# An antibody against a bacterial stress-response A/B barrel domain

## The site and the starting antibody

This site asks an antibody to satisfy two kinds of chemistry at once. Acidic side chains cluster on one helix beside a lysine, while a second helix offers a small, mostly greasy patch and a nearby strand adds polar and aromatic groups. A binder needs positive charge, well-placed polar groups and snug packing, side by side.

The target is the stress-response A/B barrel domain-containing protein from bacteria; the binder is an antibody Fv. Every structure and outcome here is a structure prediction model's view of the interface, not a laboratory measurement.

Target sequence: MITHVVMMKFKPEVCDNDIDELEALLDGLPDKIDEIQSYDFGRDLVGSDRSYNFALVSVFANRDTLKHYQEHPAHQVVVKKLGGMCEHIAVVDYRNAPYRQQDENEPDPLKRNDLFRRP

Starting antibody, heavy and light chains: VH: QVQLQQPGTELVNPGASLKMSCKTSGYILADRKMHWVKQTPGQGLEWIGAIKPSLRRISYSQKFKGKATLTTDTSSSTAYMQLSSLTSEDSAVYYCARQYYGAMDYWGQGTSVTVSS VL: QIVLTQSPSSLAVSVGEKVTLSCKSSQSVNLGGSDLNLLAWYQQKSGRSPKLLLHWASTRYSGVPDRFTGSGSGTDFTLTISSVKAEDLAVYYCQQNLQYPYTFGGGTKLEIK

Predicted structure:
């Protein structure tokens, strides 16, 4: 499984109606592209100096299905709209590690202070 | 072979709620969106909404927000629609239908709902 | 919302005749900048659920006879039955899936003389 994360920083002139149109396109995208396994998105709530305005989190079976998604005509319509709306787009694609079902009876590695020391 | 099985007929009182089932076989329920469609006798078809278990978002037509609630039980391969606060205007045939590139390739037989007056 | 208007509302033809059914959309259902038009056609026989005939305006669903063809783009679409059979007695619906809410036409009732 691959998780595809997109963060969008909109141009100053982007209004709520533009974002509403983007959401309407994104809502129907899983209907048109069978390779989409999970698809969630939304507007930023916090609005800090480091905040982007909008994010999409999506899941695909493998690199080939992600590629088919990216090349699909329905996705290309969204890409074109984002090109007109965004001053910056950031993307991360990472492999999902399935949650281990056996961990219900095993010690959580994170509770042993092994990996998540503060910087 | 793909099949969507719905109960045939439901008689209900005004003001009640009704939860109807759509039992699937021949494919994995979680892999495709399930659409729900209303058909009034002698009228056209109205899209109610769509649900897919892996998606957090459940989509509703504005007309049916607050009226219809879509859920699934993947362990029993069953999709559900609940209609609340039933009136005579809710008397119709209700279909579940499997998503196919934004169209609907397999349909249940439909549940005929009659709200007694 | 996108309104689909079908015409005629009903018609009667003889077996073997060519039939042309119209579906007009209040706005384009073309997937902008592509060859895809997001329109489907369904057949519904009395007492039965709809059956998918075509999607993307002209792409035949598996198992649908080749006498059923779709054409058109943008706002104007046509379902053609090249040589009607008695079993084609049904109501025919178009449906757009460009955007939510998905919408259907009012249907065309095809009768056999």
């Amino acid at each position: 499984m691959i998780t595809h994360v997109v963060m969008m920083k909109f141009k100053p002139e982007v209004c709520d109606n533009d974002i509403d149109e983007l959401e309407a396109l994104l809502d129907g995208l899983p209907d048109k592209i069978d390779e989409i396994q999970s698809y969630d998105f939304g507007r930023d709530l916090v609005g800090s100096d480091r905040s982007y305005n909008f994010a999409l989190v999506s899941v695909f079976a493998n690199r080939d299905t992600l590629k088919h998604y990216q090349e699909h005509p329905a996705h290309q319509v969204v890409v074109k709209k984002l090109g007109g709306m965004c001053e910056h787009i950031a993307v991360v694609d990472y492999r999902n590690a399935p949650y281990r079902q056996q961990d219900e009876n095993e010690p959580d590695p994170l509770k042993r202070n092994d990996l998540f020391r503060r910087p | 072979q793909v099949q969507l099985q719905q109960p045939g007929t439901e008689l209900v009182n005004p003001g009640a709620s009704l939860k109807m089932s759509c039992k699937t076989s021949g494919y994995i329920l979680a892999d495709r969106k399930m659409h729900w469609v209303k058909q009034t006798p002698g009228q056209g078809l109205e899209w109610i909404g769509a649900i897919k278990p892996s998606l957090r978002r459940i989509s509703y037509s504005q007309k049916f927000k607050g009226k219809a609630t879509l859920t699934t039980d993947t362990s029993s391969s069953t999709a559900y629609m609940q209609l609340s606060s039933l009136t005579s205007e809710d008397s119709a045939v209700y279909y579940c239908a499997r998503q196919y590139y934004g169209a609907m390739d397999y349909w249940g037989q439909g549940t005929s709902v009659t709200v007694s007056s | 919302q996108i309104v689909l208007t079908q015409s005629p509302s009903s018609l009667a033809v003889s077996v073997g005749e060519k039939v042309t059914l119209s579906c007009k959309s209040s706005q384009s259902v073309n997937l902008g900048g592509s060859d895809l038009n997001l329109l489907a056609w369904y057949q519904q026989k009395s007492g039965r659920s709809p059956k998918l005939l075509l999607h993307w305006a002209s792409t035949r669903y598996s198992g649908v006879p080749d006498r059923f063809t779709g054409s058109g783009s943008g706002t104007d679409f046509t379902l053609t039955i090249s040589s009607v059979k008695a079993e084609d007695l049904a109501v025919y619906y178009c449906q757009q899936n460009l955007q939510y809410p998905y919408t259907f036409g009012g249907g065309t009732k095809l009768e056999i003389k």

Numbering runs sequentially along each chain. In the starting model, heavy-chain Lys33 pairs with target Asp31, and heavy-chain Arg57 and Arg56 pair with target Asp27 and Asp40. Light-chain Tyr100 and Tyr102 both hydrogen-bond to target Asp31. Light-chain Leu31 packs against target Pro73, Ala74 and Val77 on the second helix.

## Light-chain contacts at Pro73 and Asp31

The first round tests light-chain S34D. The interface with the target after this mutation is predicted to be far less stable, so the starting design remains the incumbent. Ser34, in CDR-L1, packs on target Pro73. The model finds no pose it trusts for Asp34, so its contacts cannot be read. A plausible reason is that a charged group gains little beside a nonpolar proline.

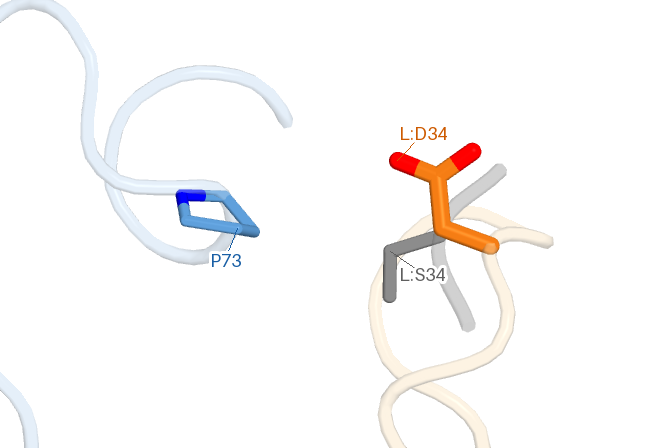
Close-up of light-chain S34D, the variant laid onto the earlier design's pose, with the old side chain gray, the new one orange and the target's Pro73 blue. The close-ups each come from a single predicted structure, whose polar contacts are dashed; the text goes by what most predictions agree on, which may be fewer bonds.

The next round tests light-chain Y102F, which is expected to associate with the target less readily than the incumbent; the mutation is dropped. Tyr102, in CDR-L3, hydrogen-bonds to target Asp31. Phenylalanine keeps the ring but lacks the hydroxyl, so it cannot make that bond, which probably contributes to the loss. The variant's own pose is uncertain.

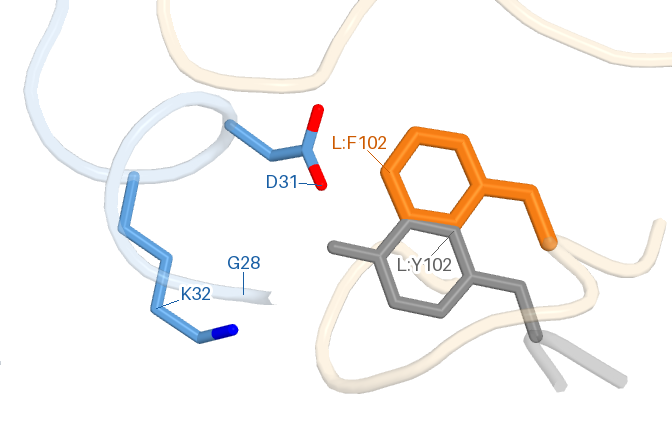
Close-up of light-chain Y102F, with target residues Gly28, Asp31 and Lys32.

## The second heavy-chain loop

Heavy-chain S54V comes next. Its outcome for engagement of the target is a large predicted loss, and the incumbent stands. Ser54, in CDR-H2, only grazes target Gln37 and Ser38, and no reliable pose emerges for Val54. The contacts explain little; valine's lack of polarity next to polar residues may matter.

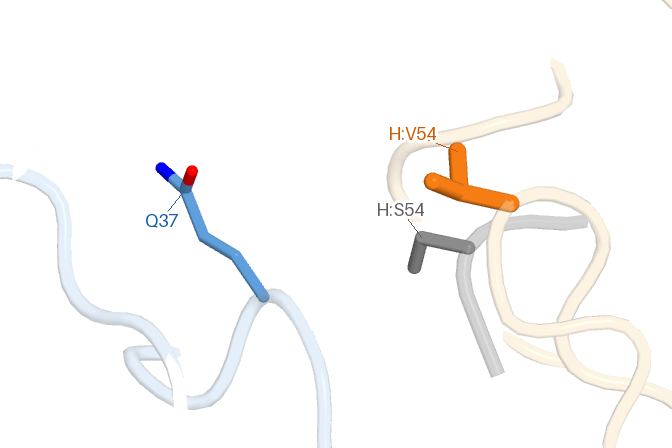
Close-up of heavy-chain S54V, the variant laid onto the earlier design's pose, with target residue Gln37.

The following round tests heavy-chain R57K. Once it is introduced, the binder becomes much weaker by prediction, and Arg57 stays. Arg57, also in CDR-H2, forms a salt bridge with target Asp27 and packs on target Phe41. Lysine keeps the positive charge, yet the model cannot place it with confidence. Charge alone therefore seems insufficient, and arginine's larger, flatter end group may be what serves both neighbors.

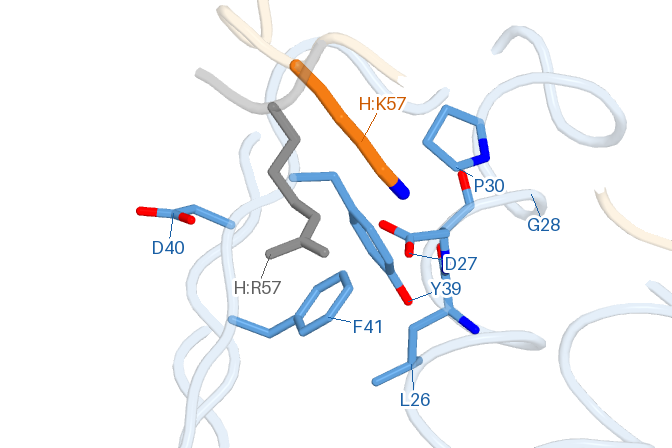
Close-up of heavy-chain R57K, the variant laid onto the earlier design's pose, with target residues Leu26, Asp27, Gly28, Pro30, Tyr39, Asp40 and Phe41.

## The third loops and their neighbors

Heavy-chain Q99N shortens a CDR-H3 side chain while keeping its amide. In this variant, recognition of the target is predicted to be improved over the incumbent, and the mutation is carried forward. Gln99 hydrogen-bonds to the backbone of target Asp31 and packs on that residue; Asn99 does the same. The listed contacts thus don't explain the gain, though the shorter side chain may simply fit better.

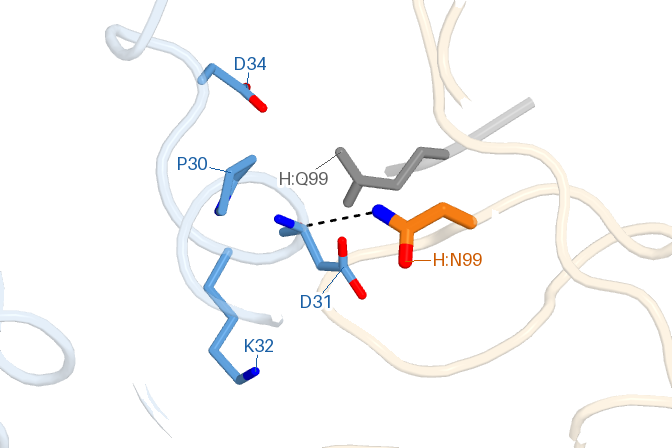
Close-up of heavy-chain Q99N, with target residues Pro30, Asp31, Lys32 and Asp34.

Light-chain Y100R is tried on the new incumbent. As long as it is included, the binder is expected to underperform the incumbent, so Tyr100 is kept. This CDR-L3 tyrosine packs on target Asp27 and Gly28 and hydrogen-bonds to Asp31. Arg100 gains salt bridges with both aspartates, but heavy-chain Lys33 loses its hydrogen bond to the backbone of Asp27, and light-chain Asn97 and Tyr102 lose theirs to target Lys32. The new charge pairs probably don't repay those losses.

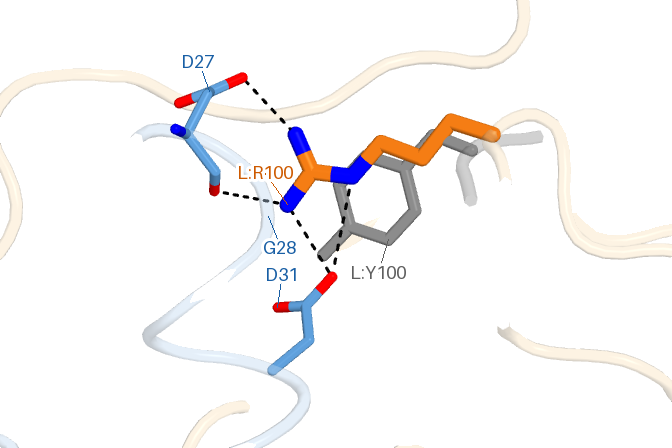
Close-up of light-chain Y100R, the old binder laid onto the new pose, with target residues Asp27, Gly28 and Asp31.

The next round combines heavy-chain Y101N with light-chain L31N/Q99K. The interface after these mutations is plausibly more stable, and all three are carried forward. In CDR-H3, Tyr101 packs on target Lys32, whereas Asn101 makes only marginal contact. In CDR-L1, Leu31's packing on Pro73, Ala74 and Val77 gives way to Asn31, which packs on Pro73 and hydrogen-bonds to its backbone. In CDR-L3, Lys99 extends Gln99's packing on target Ala24 to Leu25, and neighboring Leu98 now packs on Val77. The added light-chain contacts may help, but no single mutation can be credited.

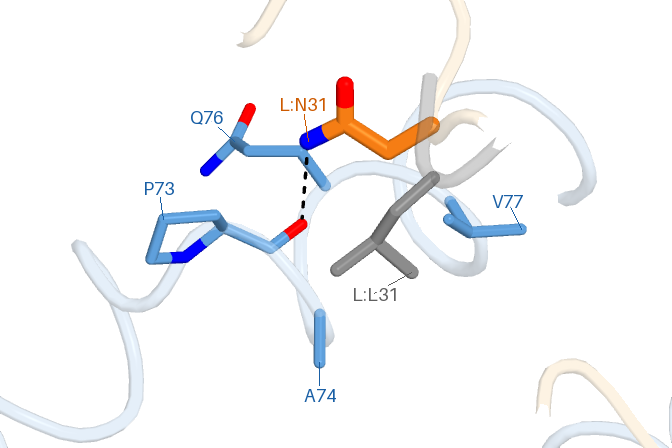
Close-up of light-chain L31N, with target residues Pro73, Ala74, Gln76 and Val77.

Light-chain N31I/L38D/Y102D is then tested as a set. This variant is predicted to associate with the target far less readily than the incumbent, and none of the three is kept. Asn31 holds Pro73, Leu38 packs on Lys32, and Tyr102 hydrogen-bonds to Asp31 and Lys32. No dependable pose shows what replaces these contacts. An added acid near Asp31 is likely to be repelled, but the round cannot separate the three effects.

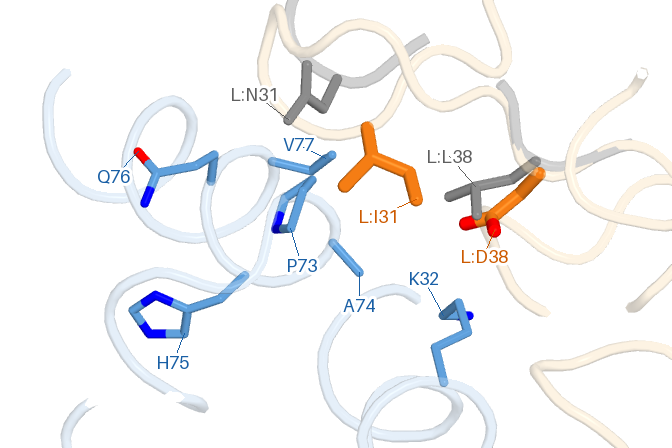
Close-up of light-chain N31I and L38D, the variant laid onto the earlier design's pose, with target residues Lys32, Pro73, Ala74, His75, Gln76 and Val77.

## Around Asp31

Heavy-chain K33F replaces a CDR-H1 lysine. Its outcome for engagement of the target is a large predicted loss, and Lys33 remains. Lys33 forms a salt bridge with Asp31 and hydrogen-bonds to the backbone of Asp27. Phe33 packs on Pro30 and Asp31 but can do neither, and the pose shifts. Losing a positive charge among acids is the likely cause; a new salt bridge from heavy-chain Arg32 to target Asp34 does not compensate.

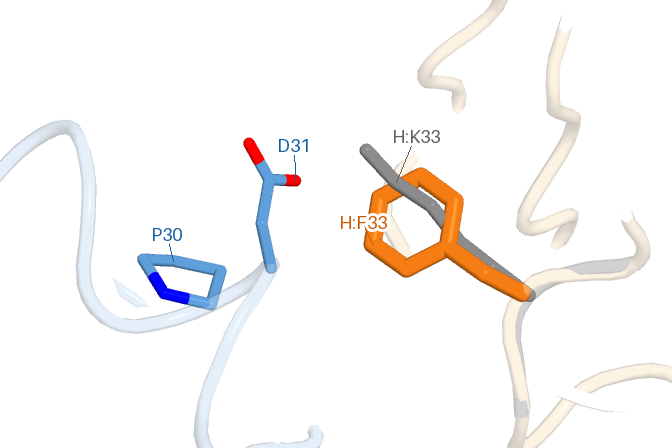
Close-up of heavy-chain K33F, the old binder laid onto the new pose, with target residues Pro30 and Asp31.

Light-chain Y102F returns, now on the improved incumbent. Once it is introduced, the binder becomes much weaker by prediction, and Tyr102 is retained. Phe102 still packs on Asp31, but the hydrogen bonds to Asp31 and Lys32 vanish and the pose shifts. Light-chain Leu98 and Lys99 also lose packing on Val77 and Ala24. As before, the missing hydroxyl is the probable cause.

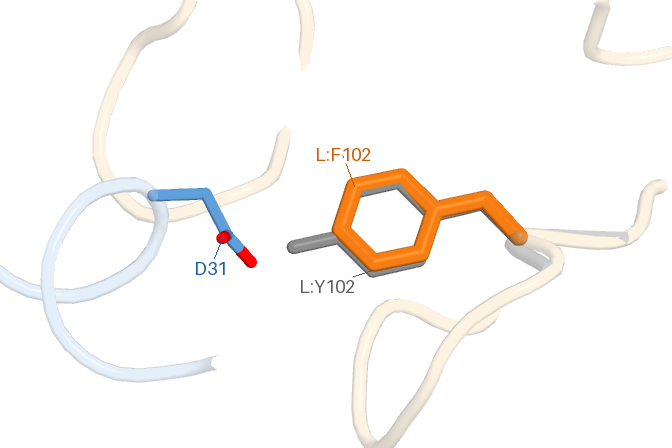
Close-up of light-chain Y102F, the old binder laid onto the new pose, with target residue Asp31.

## Around Asp27

Heavy-chain S59R puts a long, charged side chain in CDR-H2. In this variant, recognition of the target is predicted to be far poorer than in the incumbent, and Ser59 stays. Ser59 makes only slight contact with Asp27. Arginine has the opposite charge to that aspartate, yet no trustworthy pose results; its bulk may be hard to accommodate.

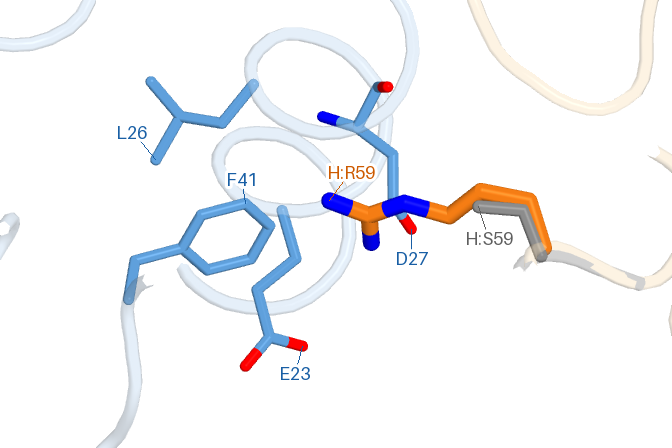
Close-up of heavy-chain S59R, the variant laid onto the earlier design's pose, with target residues Glu23, Leu26, Asp27 and Phe41.

Light-chain Y100L follows. As long as it is included, the binder is expected to fall far behind the incumbent, so the tyrosine again stays. Leu100 still packs on Asp27 and Gly28, but the hydrogen bond to Asp31 and the backbone pairing with Ala24 are gone. Together with Y100R, this suggests that neither grease nor charge alone replaces a ring bearing a hydroxyl.

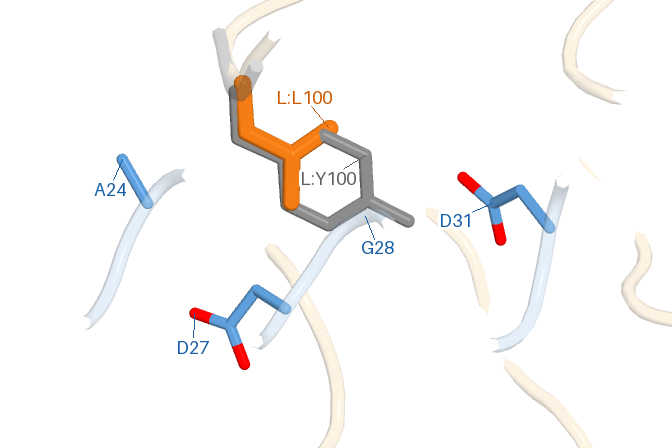
Close-up of light-chain Y100L, with target residues Ala24, Asp27, Gly28 and Asp31.

## Across both chains

Heavy-chain K33N is combined with light-chain L36G/L38I. The interface after these mutations is predicted to be far less stable, and the incumbent is unchanged. Asn33 hydrogen-bonds to Asp31 but carries no charge for a salt bridge. Gly36 loses Leu36's packing on Pro73 and Ala74, while Ile38 still packs on Lys32. The pose shifts, and the lost charge and lost packing plausibly both contribute, in unknown shares.

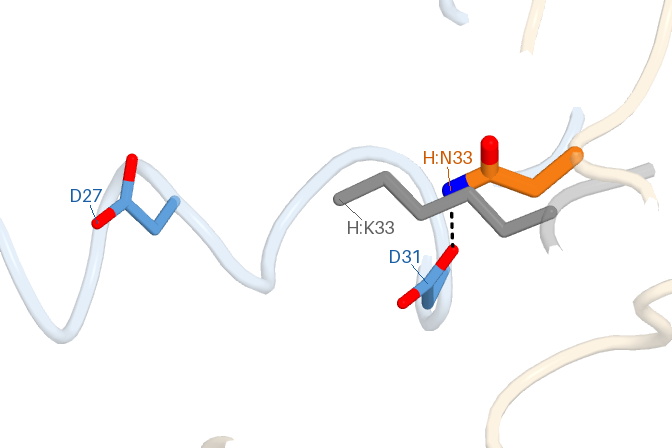
Close-up of heavy-chain K33N, with target residues Asp27 and Asp31.

Light-chain L36Y/L98G/Y102D alters three light-chain positions. This variant is predicted to associate with the target far less readily than the incumbent, and all three mutations are rejected. Leu36 packs on Pro73 and Ala74, Leu98 on Leu25 and Val77, and Tyr102 hydrogen-bonds to Asp31 and Lys32. The model offers no firm pose for the replacements. Glycine has no side chain to fill Leu98's place, and an acid near Asp31 is unfavorable, but the blame cannot be divided.

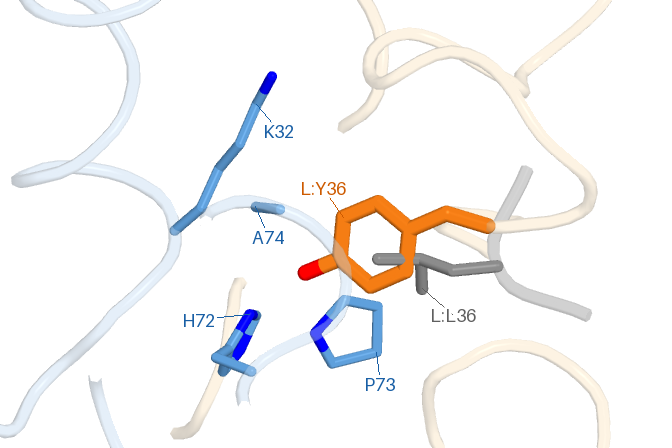
Close-up of light-chain L36Y, with target residues Lys32, His72, Pro73 and Ala74.

## The complete design

The best design overall carries heavy-chain Q99N/Y101N and light-chain L31N/Q99K, and is predicted to bind far better than the starting antibody.

Final antibody, heavy and light chains: VH: QVQLQQPGTELVNPGASLKMSCKTSGYILADRKMHWVKQTPGQGLEWIGAIKPSLRRISYSQKFKGKATLTTDTSSSTAYMQLSSLTSEDSAVYYCARNYNGAMDYWGQGTSVTVSS VL: QIVLTQSPSSLAVSVGEKVTLSCKSSQSVNNGGSDLNLLAWYQQKSGRSPKLLLHWASTRYSGVPDRFTGSGSGTDFTLTISSVKAEDLAVYYCQQNLKYPYTFGGGTKLEIK

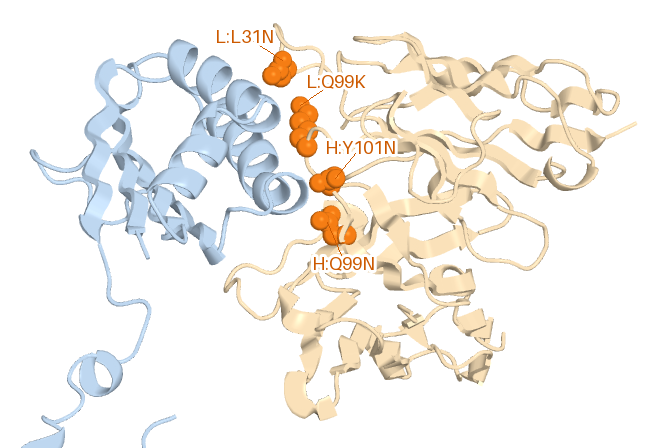
The whole final complex, with the target pale blue, the binder pale orange and the side chains that differ from the start shown as orange spheres.

## What this target wants from a binder

The predictions favor positive charge facing the target's acidic helix. Heavy-chain position 33 wants lysine, since phenylalanine fails alone and asparagine fails in combination. Heavy-chain position 57 wants arginine specifically, as lysine falls well short. More charge is not automatically better: arginine at heavy-chain position 59 or light-chain position 100 is disfavored.

Light-chain positions 100 and 102 both favor tyrosine. At 102, removing only the hydroxyl is costly in two backgrounds; aspartate there appears only in losing combinations. At heavy-chain position 99, asparagine is preferred to glutamine, for reasons the contacts leave open.

Toward the second helix, Leu36 and Leu98 of the light chain supply packing that seems worth keeping, though they were changed only alongside other residues. Asn31 and Lys99 of the light chain belong to a successful combination, so their separate value is unproven. The predictions advise against an acid at light-chain position 34 and valine at heavy-chain position 54, even though the original serines make modest contacts.